Q: The site centres on a lysine in a loop of the target, a DUF695 domain-containing protein, where both chains of an antibody Fv meet it.

Target: METSAKHFRFVNTKTDNVIYYYSVDYASSSENLKETLNAIKAQVATSNGLDINTLYWEEVREEEKNN

Starting Fv: VH: EVQLVESGGGLVQPGGSLRLSCAASGFPVYKRIINWVRQAPGKGLEWVGEISPDEDDPTTHYAESVKGRFTISRDDSKNSLYLQMNSLKTEDTAVYYCARLGGFDYDPYGQPIPTKPWGQGTTVTVSS VL: DIVMTQTPLSLSVTPGQPASISCKSSQSLLDGQGISLLNWVLQKPGQSPQRLIYEASNRASGVPDRFSGSGSGTDFTLKISRVEAEDVGVYYCMQILDTLTFGQGTKLEIK

In silico complex, binder last:
């Protein structure tokens, strides 16, 4: 059984700044991961005083050879 | 590399219509806010409008001077934006740019990608 | 609407001398993270705009270190420590906090 995590970054699309990272255990991921990520986006936007339409989340791949 | 290329400019009569294109490469257009900016001959830069990221329901905003006449749209399959300009006036004569506000992007591993946040522009002339 | 006011509107500088351009906004440009969302762009003659400074004080890639930006909130300054011939053009400040607004531009010429 594979047990890898998924990693996401939440980007301010006006500035290209990453303002939040979120990780989820792949083995424990829910069927509604997109809904969870969108809920986090709304929370992050509120916490930073940003319009929710300014943020975008995207998956980040794990760097295998960079340690 | 991240690039934006405008096209579709030309000569049009007052009251006419024209559609500009902005082709993006190096990033998906639905992931970033992209702006249209124009510059009338001998004048400064003027914001025209923006389209927000979202695959399904992007938000658009427009400068008051173009509201109701100009429409920004996006075709994700062609990785392109459009500026539909209707009811054109002589004061709409300008070089039109599409632009990202940020100057870098990230690959899937978090490495920065060089960007060119402004296109080269396309010229619209509205003249009788 | 956030109004951006630049001074001076034109500047004539002897090569090798410093130059300074002021930009003031009608509202604070601080975002929720305390970052001033103020950029400086240069439009060289016959070219499209190019980014010089982002977030008030960060130089864009490839911009010489003789360019520096400073300020926060509402008052911002672009400085060129030694003006060179290739620095001619029009300098704009622009805010990106709420939509996008430009200053009037400052034309820099060599004396």
């Amino acid at each position: 059984m594979e047990t890898s995590a998924k990693h996401f970054r939440f980007v301010n699309t006006k500035t290209d700044n990453v303002i939040y990272y979120y990780s989820v255990d792949y083995a424990s991921s829910s069927e509604n991961l997109k809904e969870t990520l969108n809920a986090i986006k709304a929370q992050v936007a509120t916490s930073n005083g940003l319009d929710i339409n300014t943020l975008y989340w995207e998956e980040v791949r794990e760097e295998e050879k960079n340690n | 590399e991240v690039q934006l290329v405008e096209s579709g400019g030309g000569l049009v009569q007052p009251g006419g219509s024209l559609r500009l294109s902005c082709a993006a490469s190096g990033f998906p257009v639905y992931k970033r806010i992209i702006n249209w900016v124009r510059q009338a001959p001998g004048k400064g830069l003027e914001w025209v409008g923006e389209i927000s990221p979202d695959e399904d329901d992007p938000t658009t905003h427009y400068a008051e001077s173009v509201k109701g006449r100009f429409t920004i749209s996006r075709d994700d399959s062609k990785n392109s934006l459009y500026l539909q300009m209707n009811s054109l006036k002589t004061e709409d004569t300008a070089v039109y740019y599409c632009a990202r506000l940020g100057g870098f992007d990230y690959d899937p591993y978090g490495q920065p990608i060089p960007t060119k946040p402004w296109g080269q522009g396309t010229t619209v002339t509205v003249s009788s | 609407d956030i109004v951006m006011t630049q001074t001076p509107l034109s500047l004539s500088v002897t090569p090798g001398q410093p130059a300074s351009i002021s930009c003031k906004s009608s509202q604070s440009l601080l975002d929720g993270q305390g970052i001033s969302l103020l950029n400086w762009v240069l439009q060289k003659p016959g070219q499209s705009p190019q980014r010089l400074i982002y977030e008030a004080s960060n130089r864009a890639s490839g911009v010489p270190d003789r360019f520096s930006g400073s300020g926060s909130g509402t008052d911002f300054t672009l400085k060129i420590s030694r003006v060179e011939a290739e620095d001619v053009g029009v300098y704009y400040c622009m805010q990106i906090l709420d939509t996008l607004t430009f200053g009037q531009g400052t034309k820099l010429e060599i004396k």

Numbering is sequential along each chain. How are the mutants judged?

A: Each effect comes from comparing predicted interfaces, so structures and outcomes alike are computed, not measured. The starting Fv is the current lead until a mutant outranks it.

Q: What do heavy-chain S52R and E55I, in CDR-H2, do?

A: The ranking stays about level, so neither is kept. Ser52 only grazes target Asn53. Arg52 rests against it and pairs with target Asp51, but also nears the positive target Lys14, which may cancel the benefit. Position 55 just brushes target Tyr56 either way.

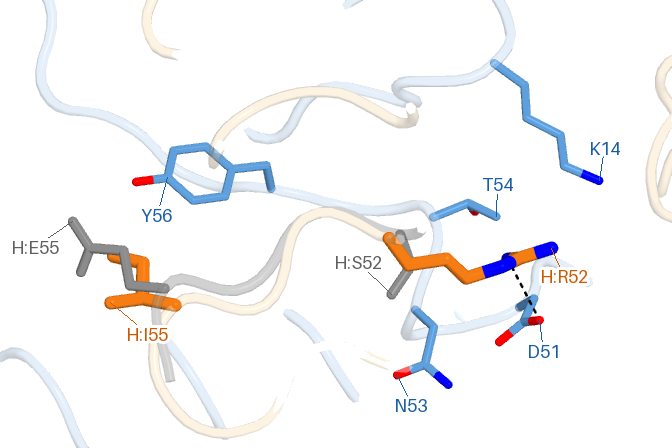
Heavy-chain S52R and E55I by target Lys14, Asp51, Asn53 and Tyr56, with old side chains gray, new ones orange and target residues blue. Only one of the repeated predictions is pictured each time, with dashes for its possible hydrogen bonds; only those that persist from model to model count as bonds in the text.

Q: What about heavy-chain I33S and L101E with light-chain E55H?

A: This mutant ranks lower and is dropped. In the current lead, heavy-chain Ile33 lies against target Lys14 and Thr54, heavy-chain Leu101 grazes Lys14, and light-chain Glu55 hydrogen-bonds to target Asn17. The mutant cannot be placed reliably, so the cause is uncertain.

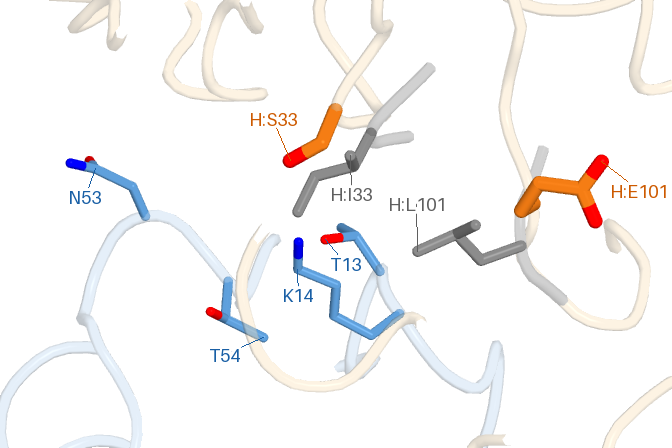
Heavy-chain I33S and L101E by target Thr13, Lys14 and Thr54.

Q: And light-chain T99Y, in CDR-L3?

A: Predicted affinity is about unchanged, and Thr99 stays. The threonine skims target Lys14, while the larger tyrosine finds no lasting partner.

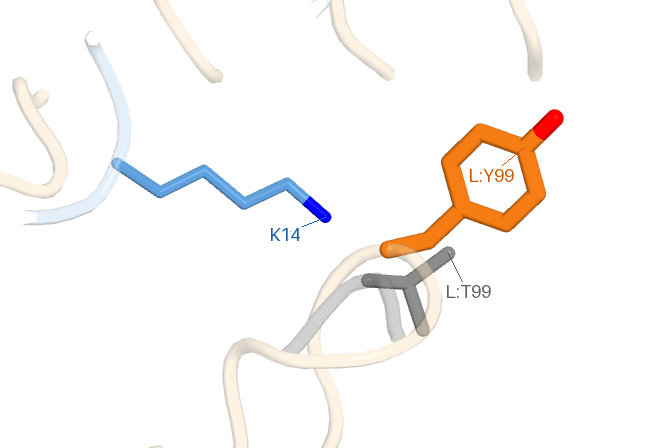
Light-chain T99Y by target Lys14.

Q: How does heavy-chain S52T fare with light-chain I96Y?

A: The pair is expected to enhance affinity and becomes the current lead. Heavy-chain Thr52, a methyl larger than serine, settles against target Asn53. Light-chain Tyr96 keeps the backbone hydrogen bond to target Lys14 and adds packing, plausibly because a ring suits lysine's hydrocarbon stem. Light-chain Asp31 and Gln33 also gain contact with target Leu50. Either mutation could be responsible.

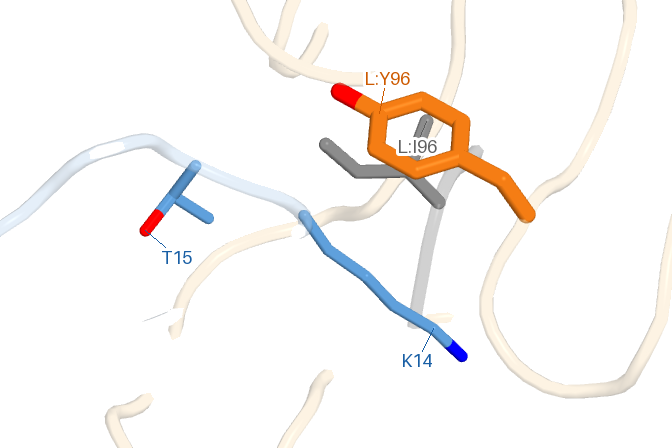
Light-chain I96Y by target Lys14 and Thr15.

Q: What follows from heavy-chain K31L and light-chain G32H, each in its chain's CDR1?

A: They are expected to reduce affinity, so both are discarded. Heavy-chain Leu31 still leans on target Tyr56 but loses lysine's salt bridge to target Glu58. Light-chain His32 bonds to the backbone of target Gly49, which glycine only brushes, while light-chain Asp31 leaves target Leu50. Either loss may matter.

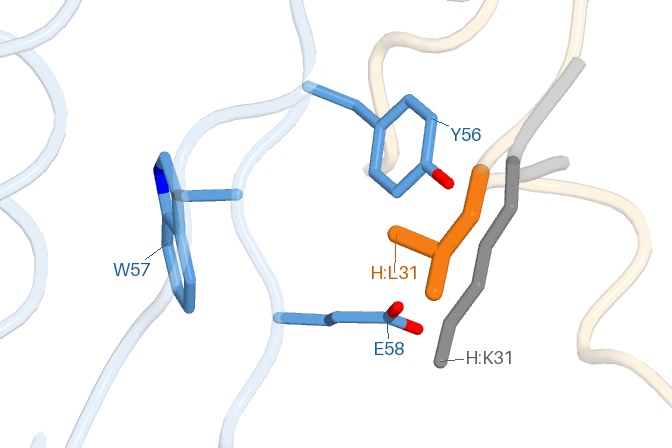
Heavy-chain K31L by target Tyr56, Trp57 and Glu58.

Q: What does heavy-chain I33L do in CDR-H1?

A: It ranks about the same and is not adopted. Leucine sits more loosely on target Lys14 than isoleucine does, perhaps offset by new packing of heavy-chain Pro53 against target Thr13 and Thr54.

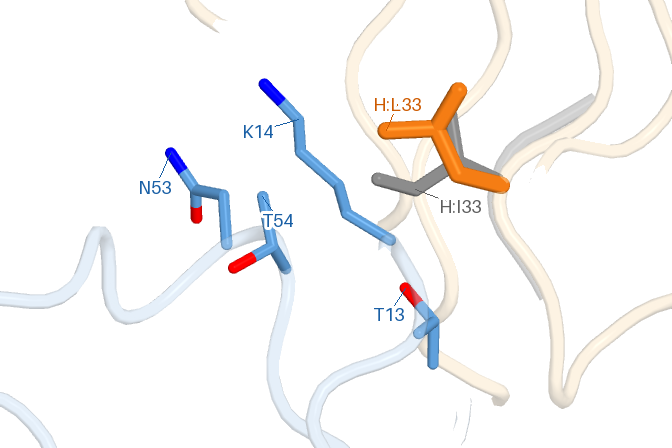
Heavy-chain I33L by target Thr13, Lys14 and Thr54.

Q: And heavy-chain Q111K, in CDR-H3?

A: The ranking hardly moves, so the current lead stands. Neither side chain holds onto the target. Heavy-chain Arg32 and Arg100 lose their salt bridges to target Asp16, which suggests those pairings are dispensable here.

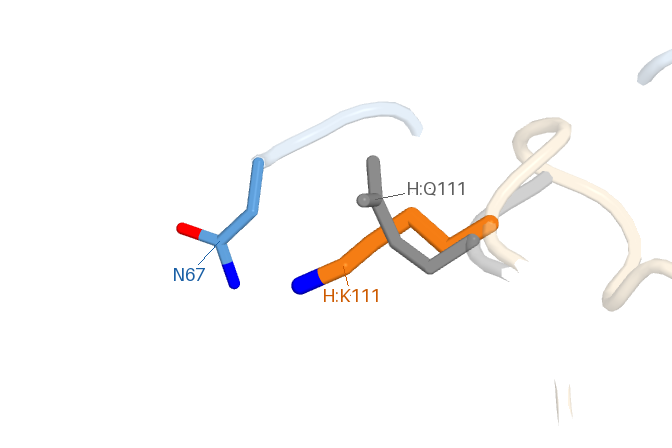
Heavy-chain Q111K by target Asn67.

Q: What about heavy-chain L101T, in the same loop?

A: It ranks higher and is carried forward. Leu101 simply rests against target Lys14, whereas Thr101 hydrogen-bonds to that residue's backbone. A small hydroxyl side chain seems to suit the loop's exposed backbone. Light-chain Glu55 also regains its bond to target Asn17.

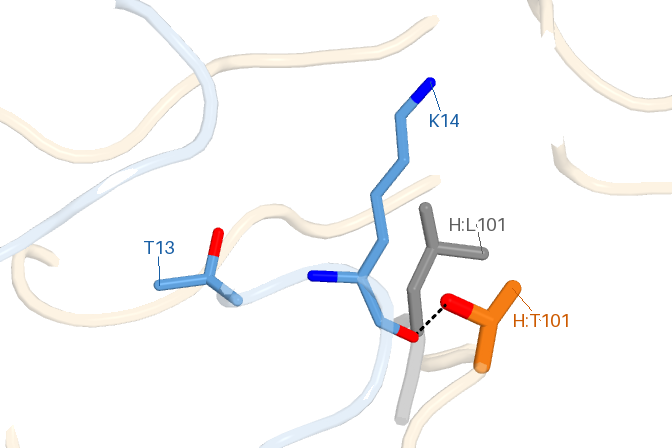
Heavy-chain L101T by target Thr13 and Lys14.

Q: How do heavy-chain R100H and Y109R, both in CDR-H3, fare?

A: Reduced affinity is expected, and neither is retained. Arg100 pairs with target Asp16, and Tyr109 lies along target Arg61, Glu62 and Glu63. Neither replacement keeps a stable contact, and heavy-chain Gly102 loses its backbone bond to target Lys14. The two effects cannot be separated.

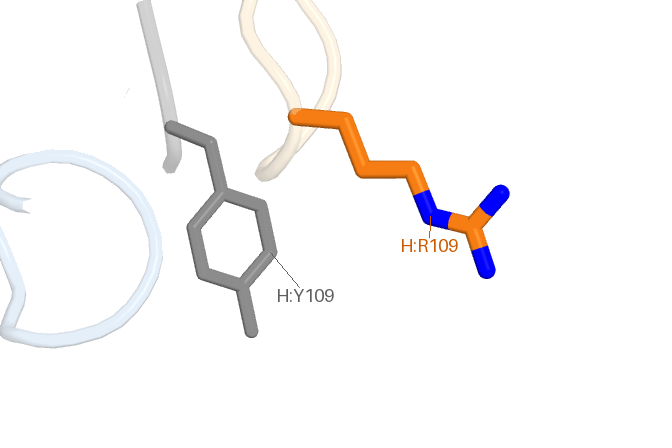
Heavy-chain Y109R, with the old binder laid onto the new pose and no target residue close enough to draw.

Q: What happens with heavy-chain R32L, in CDR-H1?

A: The mutant ranks lower, so Arg32 remains. Arginine touches target Thr13 and forms salt bridges with target Asp16 and Glu58, while leucine merely grazes Thr13. Heavy-chain Tyr30 and Pro53 also come off target Tyr56. This acidic patch probably favors a long, positive side chain.

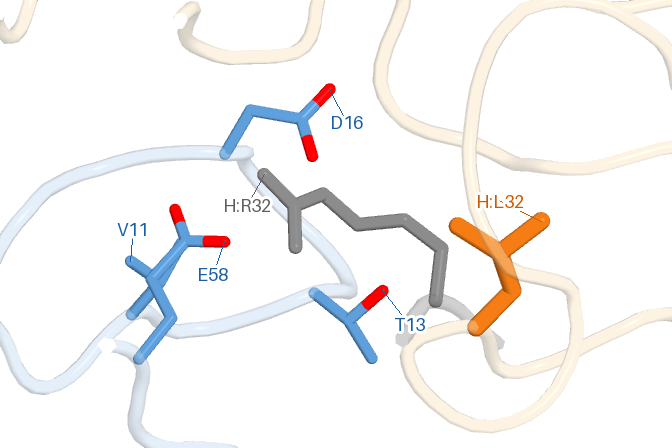
Heavy-chain R32L by target Thr13, Asp16 and Glu58.

Q: And heavy-chain K31R and G110N with light-chain Y96I?

A: Together they are expected to reduce affinity and are set aside. Heavy-chain Arg31 keeps lysine's contacts, and heavy-chain Asn110 adds hydrogen bonds to target Arg9 and Tyr21. Light-chain Ile96, however, gives up tyrosine's packing and backbone bond at target Lys14. That reversal is the likeliest cause, though it is not isolated.

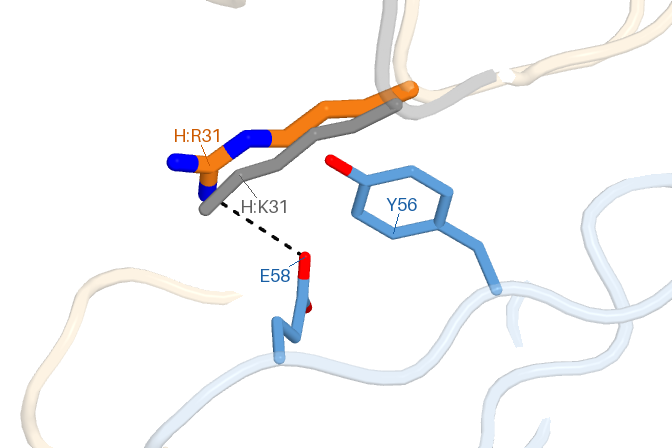
Heavy-chain K31R by target Tyr56 and Glu58.

Q: What comes of combining heavy-chain I33L, D105E and P112K?

A: This mutant ranks higher and becomes the current lead. In CDR-H3, Lys112 reaches a hydrogen bond with target Asn17 where proline has no regular partner, and Glu105 loses aspartate's faint touch on target Asp16, perhaps easing repulsion. Leu33 keeps isoleucine's hold on target Thr13 but not Lys14. Since I33L alone is neutral in an earlier lead, the gain may come from CDR-H3 or from the combination.

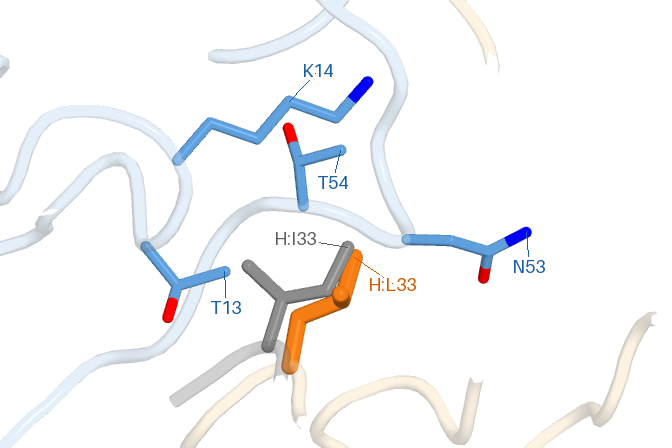
Heavy-chain I33L by target Thr13, Lys14, Asn53 and Thr54.

Q: What about heavy-chain G102A and Y106V, in CDR-H3?

A: The pair ranks lower and is dropped. Ala102 preserves the backbone bond to target Lys14 and adds contact with target Thr15 and Asp16. Tyr106 spans target Arg9 and Val18 and bonds to the Asp16 backbone, whereas valine reaches only Arg9. Losing the ring and hydroxyl may be the cost, though alanine could also crowd the loop.

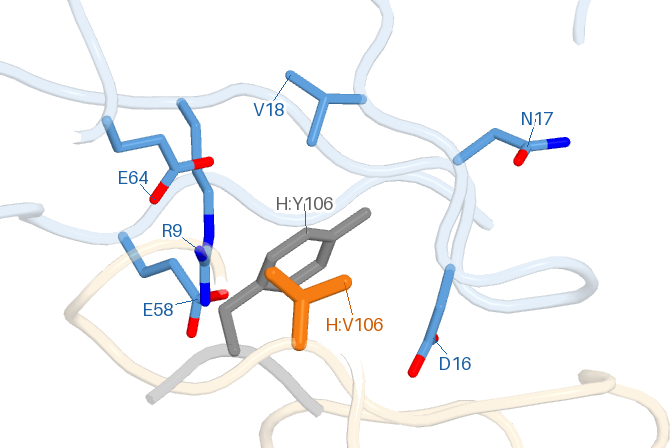
Heavy-chain Y106V by target Arg9, Asp16 and Val18.

Q: And heavy-chain V29I, in CDR-H1, with T115V, in CDR-H3?

A: No real change in affinity is expected, and the current lead stays. Neither position engages the target consistently, before or after.

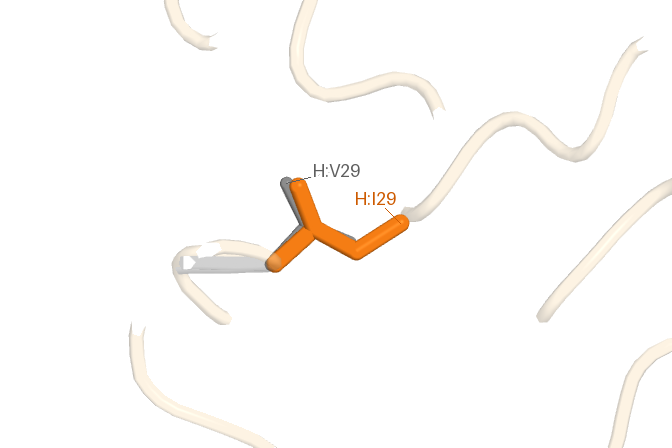
Heavy-chain V29I, with no target residue close enough to draw.

Q: What does heavy-chain R32S do?

A: It is expected to reduce affinity and is rejected. In this lead, Arg32 lies against target Tyr56, hydrogen-bonds to it and pairs with target Glu58. Serine does none of this, and heavy-chain Leu33 loses target Thr13. Heavy-chain Lys31 picks up Glu58, apparently without making up the loss.

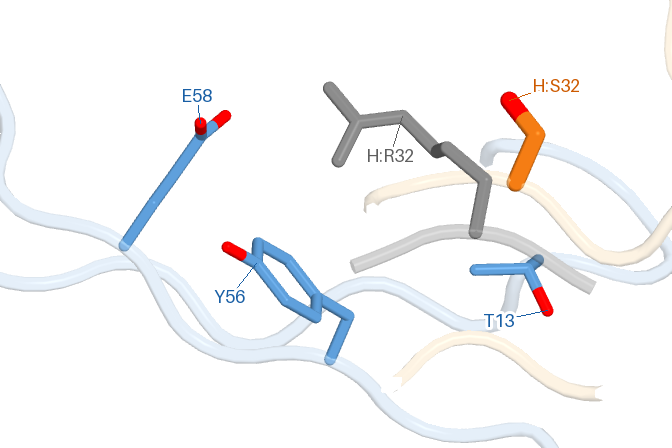
Heavy-chain R32S by target Thr13, Tyr56 and Glu58.

Q: Which design ranks highest overall?

A: The one carrying heavy-chain I33L, S52T, L101T, D105E and P112K with light-chain I96Y. It ranks far higher than the start, and its interface is predicted with confidence.

Final Fv: VH: EVQLVESGGGLVQPGGSLRLSCAASGFPVYKRLINWVRQAPGKGLEWVGEITPDEDDPTTHYAESVKGRFTISRDDSKNSLYLQMNSLKTEDTAVYYCARTGGFEYDPYGQKIPTKPWGQGTTVTVSS VL: DIVMTQTPLSLSVTPGQPASISCKSSQSLLDGQGISLLNWVLQKPGQSPQRLIYEASNRASGVPDRFSGSGSGTDFTLKISRVEAEDVGVYYCMQYLDTLTFGQGTKLEIK

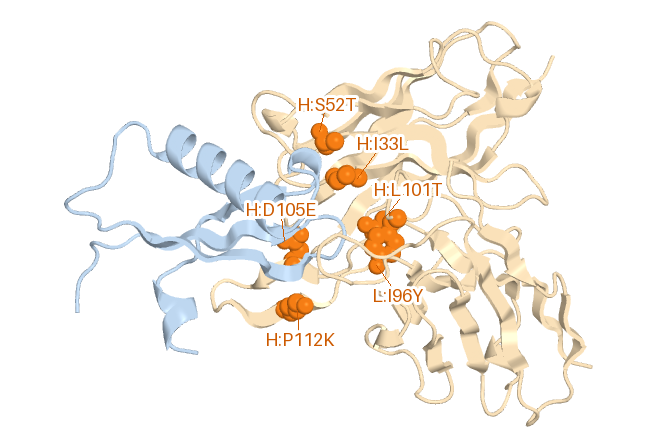
The whole final complex, with the target pale blue, the binder pale orange and side chains that differ from the start as orange spheres.

Q: What does this target want from a binder?

A: The predictions favor a close fit around the target loop from Thr13 to Asp16. Backbone hydrogen bonds from heavy-chain 33 and 102 to 104 and light-chain 96 and 97 hold it, joined by the small hydroxyl side chain of heavy-chain Thr101. They also favor a long, positive arginine at heavy-chain 32, facing target Tyr56 and Glu58. Single mutations support both of those side chains.

With less certainty, because the mutations come in groups, they favor tyrosines at light-chain 96, on target Lys14, and heavy-chain 106, across target Arg9 and Val18. The same holds for heavy-chain Thr52 against target Asn53, heavy-chain Lys112 reaching target Asn17, and keeping heavy-chain Lys31, Arg100 and Tyr109.

They disfavor leucine or serine at heavy-chain 32 and combinations that remove those tyrosines. Mutations that make no lasting contact before or after offer little, and new contacts do not reliably repay the loss of established ones.